Substitutions in an antibody Fv against a bacterial ubiquitin-like protein

The target is a bacterial ubiquitin-like domain-containing protein: MENKQDYDDEFIVNLTIDGSPYEEVEVKVTDPQKTIRDQIASIVAVFELPKLDNGGNPIQYLLGQFMDDGEDKILEFEDVDGREQALIDYNIQPGDHLHLISVPIAG

The starting Fv, with its heavy and light chains each numbered sequentially: VH: QVQLQESGAEVMKPGASVKISCKATGYPLRPYYIEWVKQRPGHGLEWIGEILPYDGDTYYNEKFKGKATFTADTSSNTAYMQLSSLTSEDSAVYYCARGARTPNYWGQGTTLTVSS VL: DIELTQSPATLSVTPGDSVSLSCRASQSIRRVLHWYQQKSHESPRLLIKYASESLSGIPSRFSGSGSGTDFTLSINSVETEDFGMYFCQQAYRSPLTFGGGTKLEIK

Predicted starting complex, target first:
Amino acid sequence: MENKQDYDDEFIVNLTIDGSPYEEVEVKVTDPQKTIRDQIASIVAVFELPKLDNGGNPIQYLLGQFMDDGEDKILEFEDVDGREQALIDYNIQPGDHLHLISVPIAG
Amino acid sequence: QVQLQESGAEVMKPGASVKISCKATGYPLRPYYIEWVKQRPGHGLEWIGEILPYDGDTYYNEKFKGKATFTADTSSNTAYMQLSSLTSEDSAVYYCARGARTPNYWGQGTTLTVSS
Amino acid sequence: DIELTQSPATLSVTPGDSVSLSCRASQSIRRVLHWYQQKSHESPRLLIKYASESLSGIPSRFSGSGSGTDFTLSINSVETEDFGMYFCQQAYRSPLTFGGGTKLEIK
Repeated sequence: MENKQDYDDEFIVNLTIDGSPYEEVEVKVTDPQKTIRDQIASIVAVFELPKLDNGGNPIQYLLGQFMDDGEDKILEFEDVDGREQALIDYNIQPGDHLHLISVPIAG
Repeated sequence: QVQLQESGAEVMKPGASVKISCKATGYPLRPYYIEWVKQRPGHGLEWIGEILPYDGDTYYNEKFKGKATFTADTSSNTAYMQLSSLTSEDSAVYYCARGARTPNYWGQGTTLTVSS
Repeated sequence: DIELTQSPATLSVTPGDSVSLSCRASQSIRRVLHWYQQKSHESPRLLIKYASESLSGIPSRFSGSGSGTDFTLSINSVETEDFGMYFCQQAYRSPLTFGGGTKLEIK
């Protein structure tokens, strides 16, 4: 159980949820080592986001990071070796602006 | 138009308890943290703690553990703070605010006066 | 607890002057510092978040700078509605803490 230097285990990021009525929302990250997949599942549950589109097709949610150049960087679920990735693997910092992107999965 | 409407001013005797309400309108309370802040002249602003109404997860500033208790009722879109065992040190203006650790939308404040 | 020290305690100026308000943290809080204005008998108003991020509806004469331990709120060409109290607040570590404030008053 090693002490994490100069960093609270919990921090806030700013989240925009595409296609929702919510303004940008402050979201507490309680475990930055939790996988991207599990982080998204938590967001979907807390905000009661739809799991199916109007045609009954599953919706895939992706998490992106707003970069200084205006391009979104997708936080991939897995690295090239198939290992699950977490927010810490993308060096997500307090106050970063994240983007929840919804993509319909063709049925 | 996000708004937080707090309950009215209270005058209480020492030893009593009081419950301050914070009703949210213009947005659903459930997914947003509510911060509670105390303000007294000469003592500035003090963070009491926070609650996530979704699951009732709470965190209290150590100074207010045993003094403050947070609850929320998502069906009425209202958050609550109860202050127990009131003393004159509890006389203050109490704010609720939305914005996890970055309070941006503030209630109008509830003035609590504790006197015999 | 992270202590925030604001200086000066009172700043007397004439409308049209440009001013800087200081906030110093007892340890590094990176850029996780917010600035608030509070006028008499009003709730605090968020002016700047994360040291330098502007907010919709806040006049452009307000700007913030700094990182680590030393932070500055700048007001270019103070207007009569700007007089009041100014607080800094850190959200880097729990418990959240506020500075003691700077009173901006008419000379």

All structures and binding changes here come from a prediction model, and none is measured.

Heavy R101 in CDR-H3 forms salt bridges with target D8 and E10 and touches I12, but lies near the like-charged K28. What does heavy R101A do?

Result: Predicted binding is about the same, and the starting design remains the running best. Alanine still touches I12, and the backbone of heavy residues 100 to 102 gains hydrogen bonds to target E26. These, with relief from repulsion, may offset the lost salt bridges.

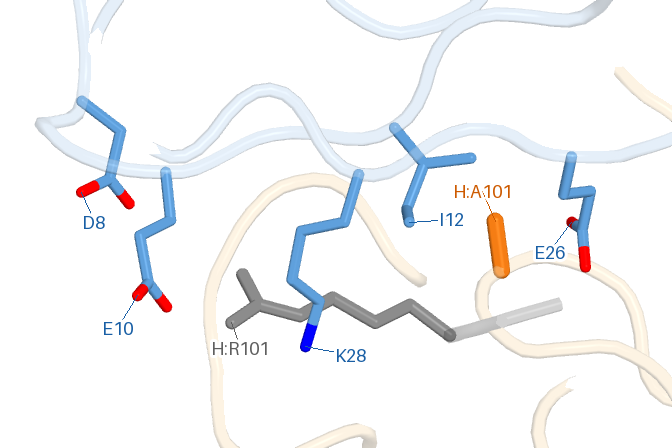
Heavy R101A with target D8, E10, I12, E26 and K28, showing the old side chain in gray, the new in orange and the target residues in blue. Dashes in these pictures mark polar contacts in a single prediction; the text counts only contacts that most of the models share.

Heavy Y54 in CDR-H2 rests against target V46. How does heavy Y54F fare?

Result: The prediction is essentially level, so tyrosine stays. Phenylalanine also meets V46, suggesting that the ring makes this contact with little help from the hydroxyl.

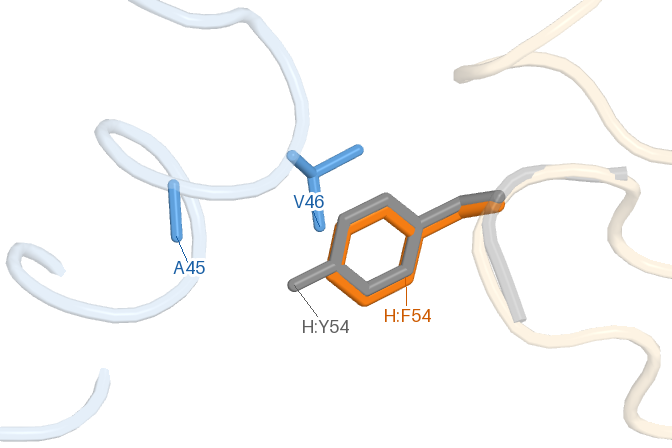
Heavy Y54F with target A45 and V46.

Heavy T102 in CDR-H3 lies against target E26. What follows when heavy T102S removes its methyl group?

Result: The mutant comes out far behind in the prediction and is dropped. It has no reliable placement on the target, so contacts cannot explain the loss. The branched threonine may help shape the loop.

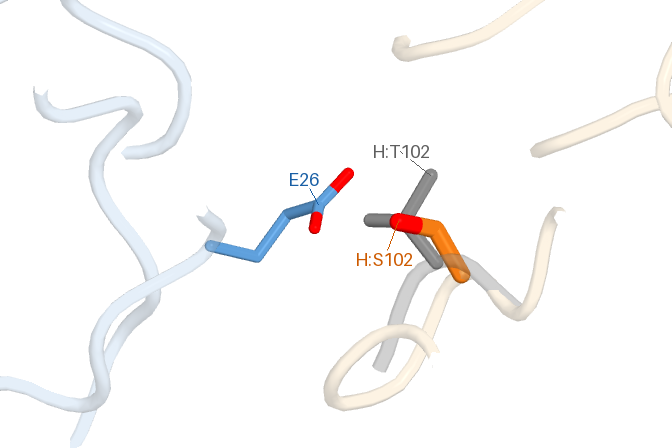
Heavy T102S with target E26.

In CDR-L3, light A91 has no consistent target contact, while the backbone of light S94 hydrogen-bonds to target D8. What about light A91G with light S94L?

Result: The pair is computed to be strongly unfavorable and is discarded. No dependable binding geometry emerges. Glycine might loosen the loop or leucine might crowd it, but their effects cannot be separated.

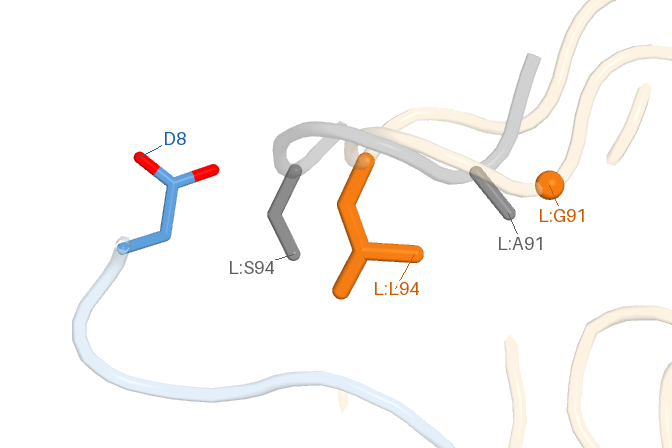
Light A91G and S94L with target D8.

Heavy Y32 in CDR-H1 sits against target Y22 and V25. What is the effect of heavy Y32F?

Result: This mutant is a better predicted binder and becomes the running best. The ring keeps those neighbors and also reaches target F47. This largely nonpolar patch probably suits a ring with no hydroxyl to bury.

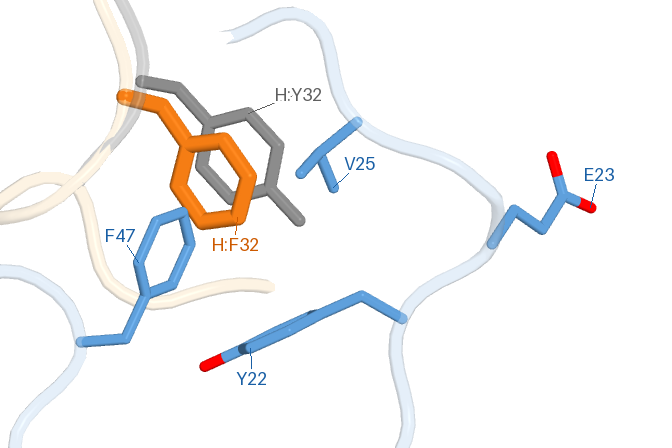
Heavy Y32F with target Y22, E23, V25 and F47.

Heavy Y105 in CDR-H3 hydrogen-bonds to target E23. How does heavy Y105T compare with the running best?

Result: It is computed to be roughly neutral and is not kept. Threonine makes no lasting target contact, but neighboring heavy N104 gains a hydrogen bond to target E26, which may compensate.

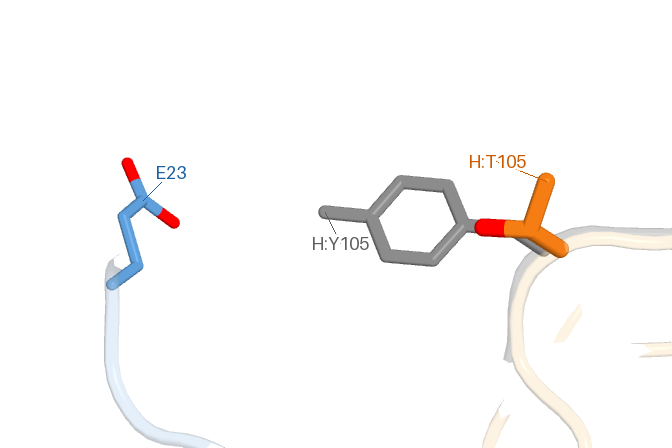
Heavy Y105T with target E23.

In the running best, heavy Y54 contacts target V46 and heavy T102 only grazes target E26. What happens when heavy Y54F and heavy T102S are combined?

Result: The combination is expected to hurt and is set aside. Heavy F54 touches target A45 as well as V46, and serine still grazes E26. Heavy A100 loses its contact with E26, while light K49 moves its salt bridge from target E24 to E26. The earlier single mutants make T102S the likelier cause.

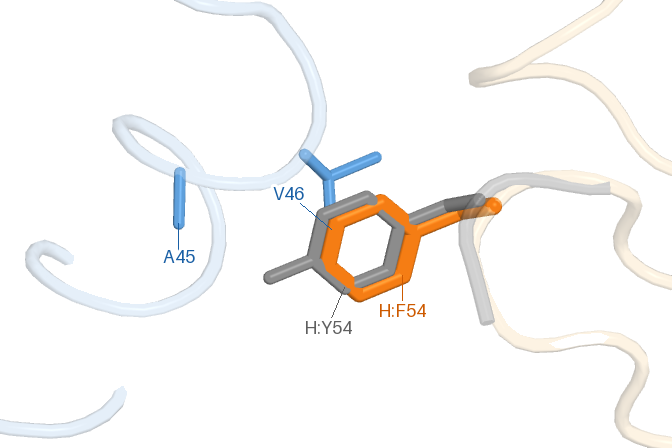
Heavy Y54F with target A45 and V46.

Heavy F32 nestles against target Y22, V25 and F47, and light R30 in CDR-L1 touches and hydrogen-bonds to target Q93. What do heavy F32Y and light R30P do together?

Result: They come out behind in the prediction, and neither is kept. Tyrosine loses the contact with Y22 and proline has no stable partner, although heavy W47 and E50 gain contacts with target Y7. Undoing the earlier gain could explain the outcome, so the cost of proline itself is uncertain.

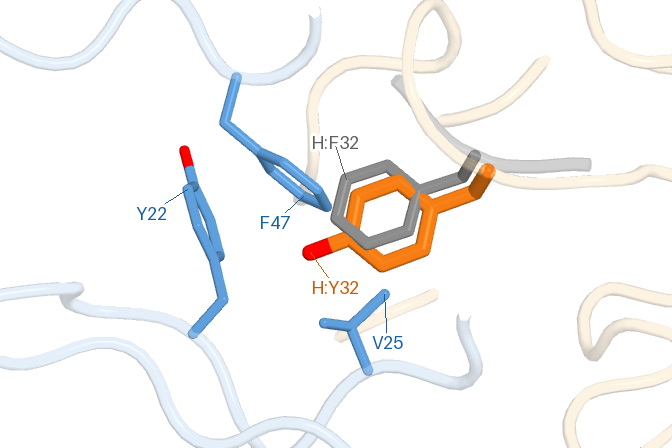
Heavy F32Y with target Y22, V25 and F47.

In CDR-H1, heavy P31 fits against target V46 and F47, and heavy Y33 lies along target K28. How does heavy P31I with heavy Y33H perform?

Result: This is a much poorer predicted binder, with no trustworthy docked structure, and the running best stands. Isoleucine is nonpolar but lacks proline's backbone constraint, while histidine offers K28 a smaller, more polar ring. Either could be responsible.

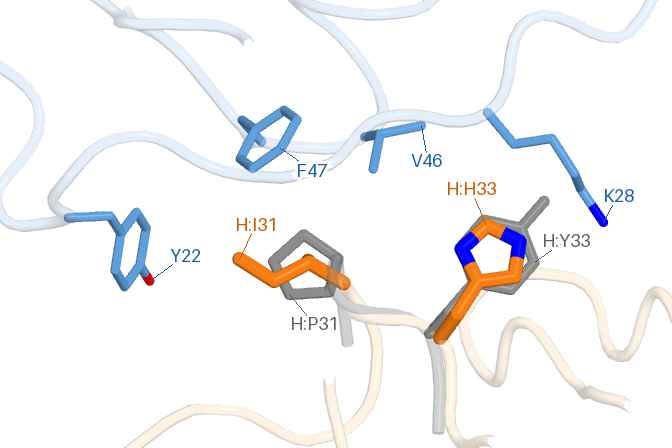
Heavy P31I and Y33H with target Y22, K28, V46 and F47.

What if only the proline beside target V46 and F47 changes, through heavy P31K?

Result: The substitution is expected to hurt greatly and is rejected. The model cannot settle on a bound arrangement. A flexible, charged lysine plausibly suits this nonpolar spot poorly, and the loop may also miss proline's rigidity.

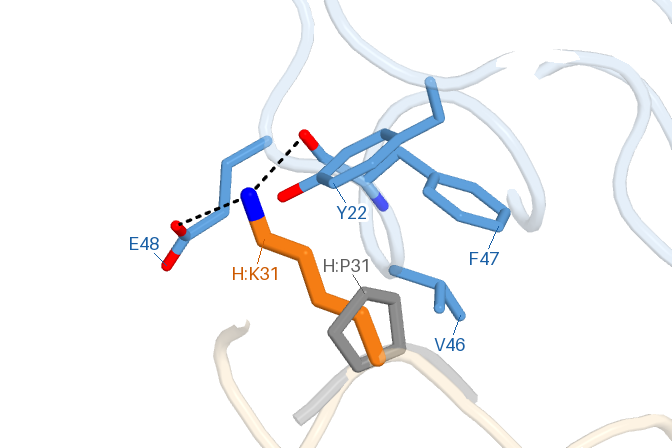
Heavy P31K with target Y22, V46, F47 and E48.

Heavy R30 in CDR-H1 lies against target E48, forms a salt bridge with it and hydrogen-bonds to the backbone of V46. Heavy F32 contacts target Y22, V25 and F47. What comes of heavy R30L with heavy F32Y?

Result: The mutant falls far behind in the prediction, lacks a credible placement and is dropped. Other designs with heavy Y32 do dock, so losing arginine's polar contacts probably contributes, though R30L is not tested alone.

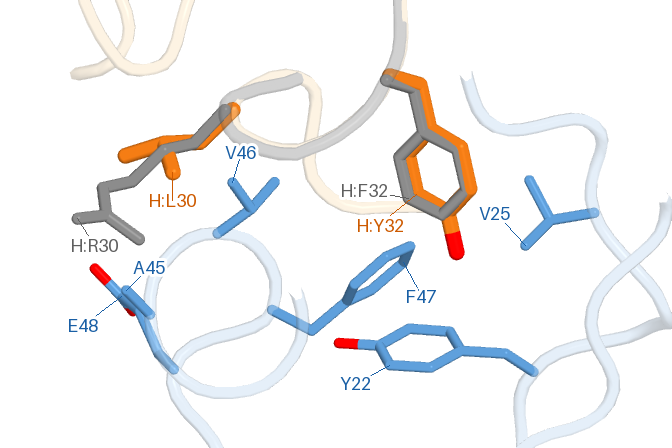
Heavy R30L and F32Y with target Y22, V25, A45, V46, F47 and E48.

Heavy P31E puts a negative charge where proline meets target V46 and F47. How does it compare?

Result: It is computed to be highly unfavorable, with no well-defined complex, so proline stays. Since both charges fare badly, the likely problem is the loss of a compact, rigid, nonpolar residue.

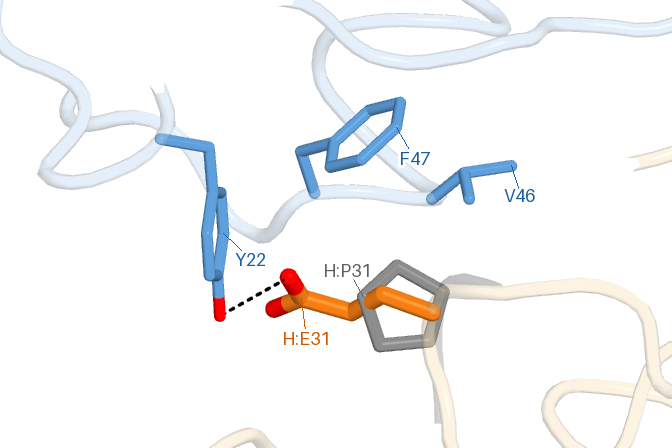
Heavy P31E with target Y22, V46 and F47.

Heavy Y33 leans on target K28. What does removing its hydroxyl through heavy Y33F do?

Result: The mutant is a poorer predicted binder, and tyrosine is retained. Phenylalanine still meets K28, but heavy R30 loses its hydrogen bond to the backbone of target V46. The contacts give no direct explanation, though a hydroxyl may suit the charged surroundings of K28.

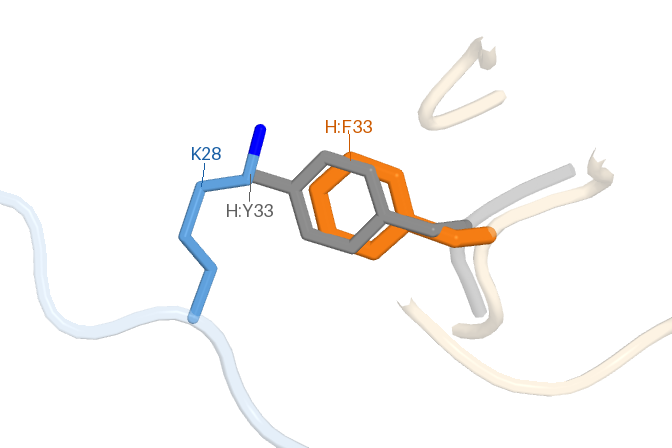
Heavy Y33F with target K28.

Heavy P28 in CDR-H1 touches target Y22, and heavy P31 touches target V46 and F47. What is the outcome of heavy P28A with heavy P31G?

Result: The pair is expected to hurt substantially, and both prolines stay. The smaller residues only brush the same partners. Heavy Y105 loses its hydrogen bond to target E23, while light K49 gains a salt bridge to target E26. Reduced nonpolar contact and a looser loop would fit the other mutants at heavy 31, although P28A may share the blame.

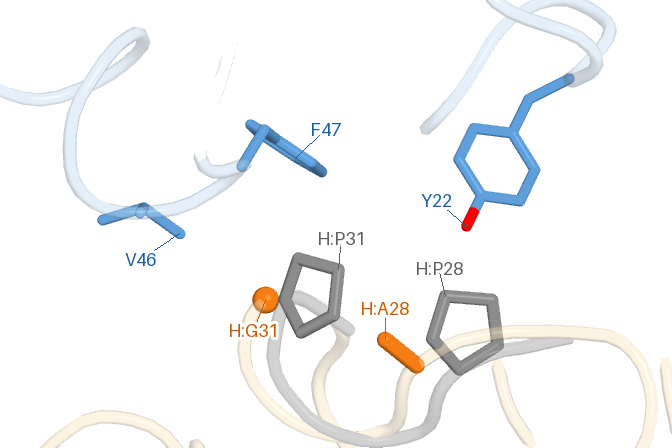
Heavy P28A and P31G with target Y22, V46 and F47.

Light E53 in CDR-L2 touches and hydrogen-bonds to target H97, while light S94 only skims target D8 in the running best. How do light E53Q and light S94G fare together?

Result: They come out ahead in the prediction, giving a new running best. Glutamine trades H97 for hydrogen bonds to target N14 and the backbone of G95, and the backbone of light G94 hydrogen-bonds to target K4 and D8. Heavy Y33 gains a hydrogen bond to target K28, and heavy W47 and E50 engage target Y7, while heavy R30 and A100 give up some contacts. Glutamine's amide can donate hydrogen bonds where glutamate cannot, and glycine may let its loop approach more closely, but neither can be credited alone.

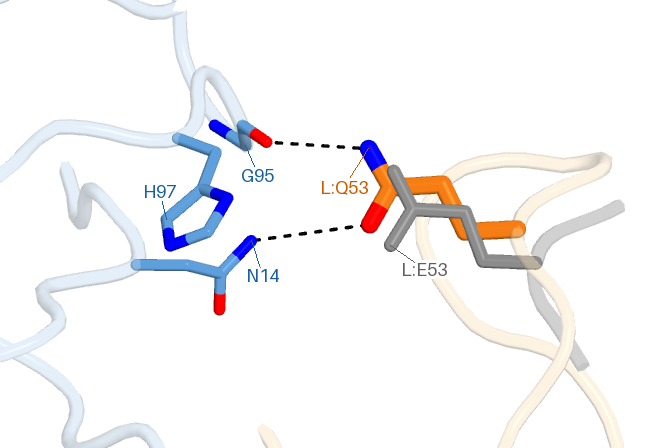
Light E53Q with target N14, G95 and H97.

The overall best design carries heavy Y32F, light E53Q and light S94G, and is a far better predicted binder than the start, with a confidently modelled interface: VH: QVQLQESGAEVMKPGASVKISCKATGYPLRPFYIEWVKQRPGHGLEWIGEILPYDGDTYYNEKFKGKATFTADTSSNTAYMQLSSLTSEDSAVYYCARGARTPNYWGQGTTLTVSS VL: DIELTQSPATLSVTPGDSVSLSCRASQSIRRVLHWYQQKSHESPRLLIKYASQSLSGIPSRFSGSGSGTDFTLSINSVETEDFGMYFCQQAYRGPLTFGGGTKLEIK

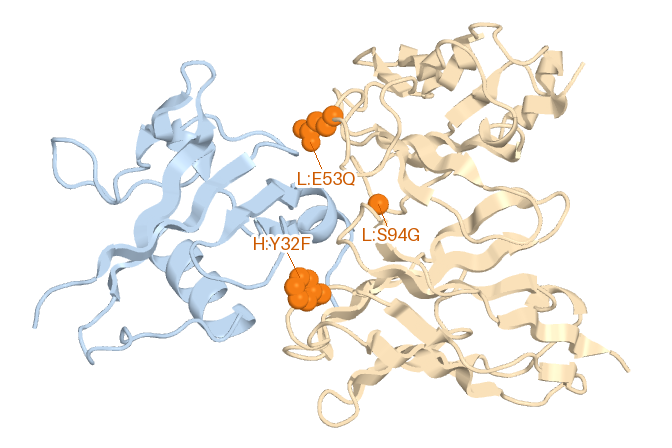
The final complex, with the target pale blue, the binder pale orange and the substitutions heavy Y32F, light E53Q and light S94G as orange spheres.

Against this target, the predictions favor a firm, nonpolar CDR-H1 surface facing target Y22, V25, V46 and F47, with proline at heavy 31, phenylalanine at heavy 32 and possibly proline at heavy 28. Beside it they favor tyrosine at heavy 33 near target K28, and probably arginine at heavy 30 opposite target E48. Threonine is preferred at heavy 102 despite little direct contact. On the light chain, glutamine at 53 together with glycine at 94 supplies hydrogen bonds through an amide and the backbone.

Heavy 54, 101 and 105 tolerate the single substitutions tried without predicted gain. The changes to avoid are charge or loss of proline at heavy 31, a hydroxyl on the ring at heavy 32, its removal at heavy 33, and serine at heavy 102. Heavy R30L, heavy Y33H, light R30P, light A91G and light S94L are also suspect, though each is computed to be unfavorable only as part of a pair.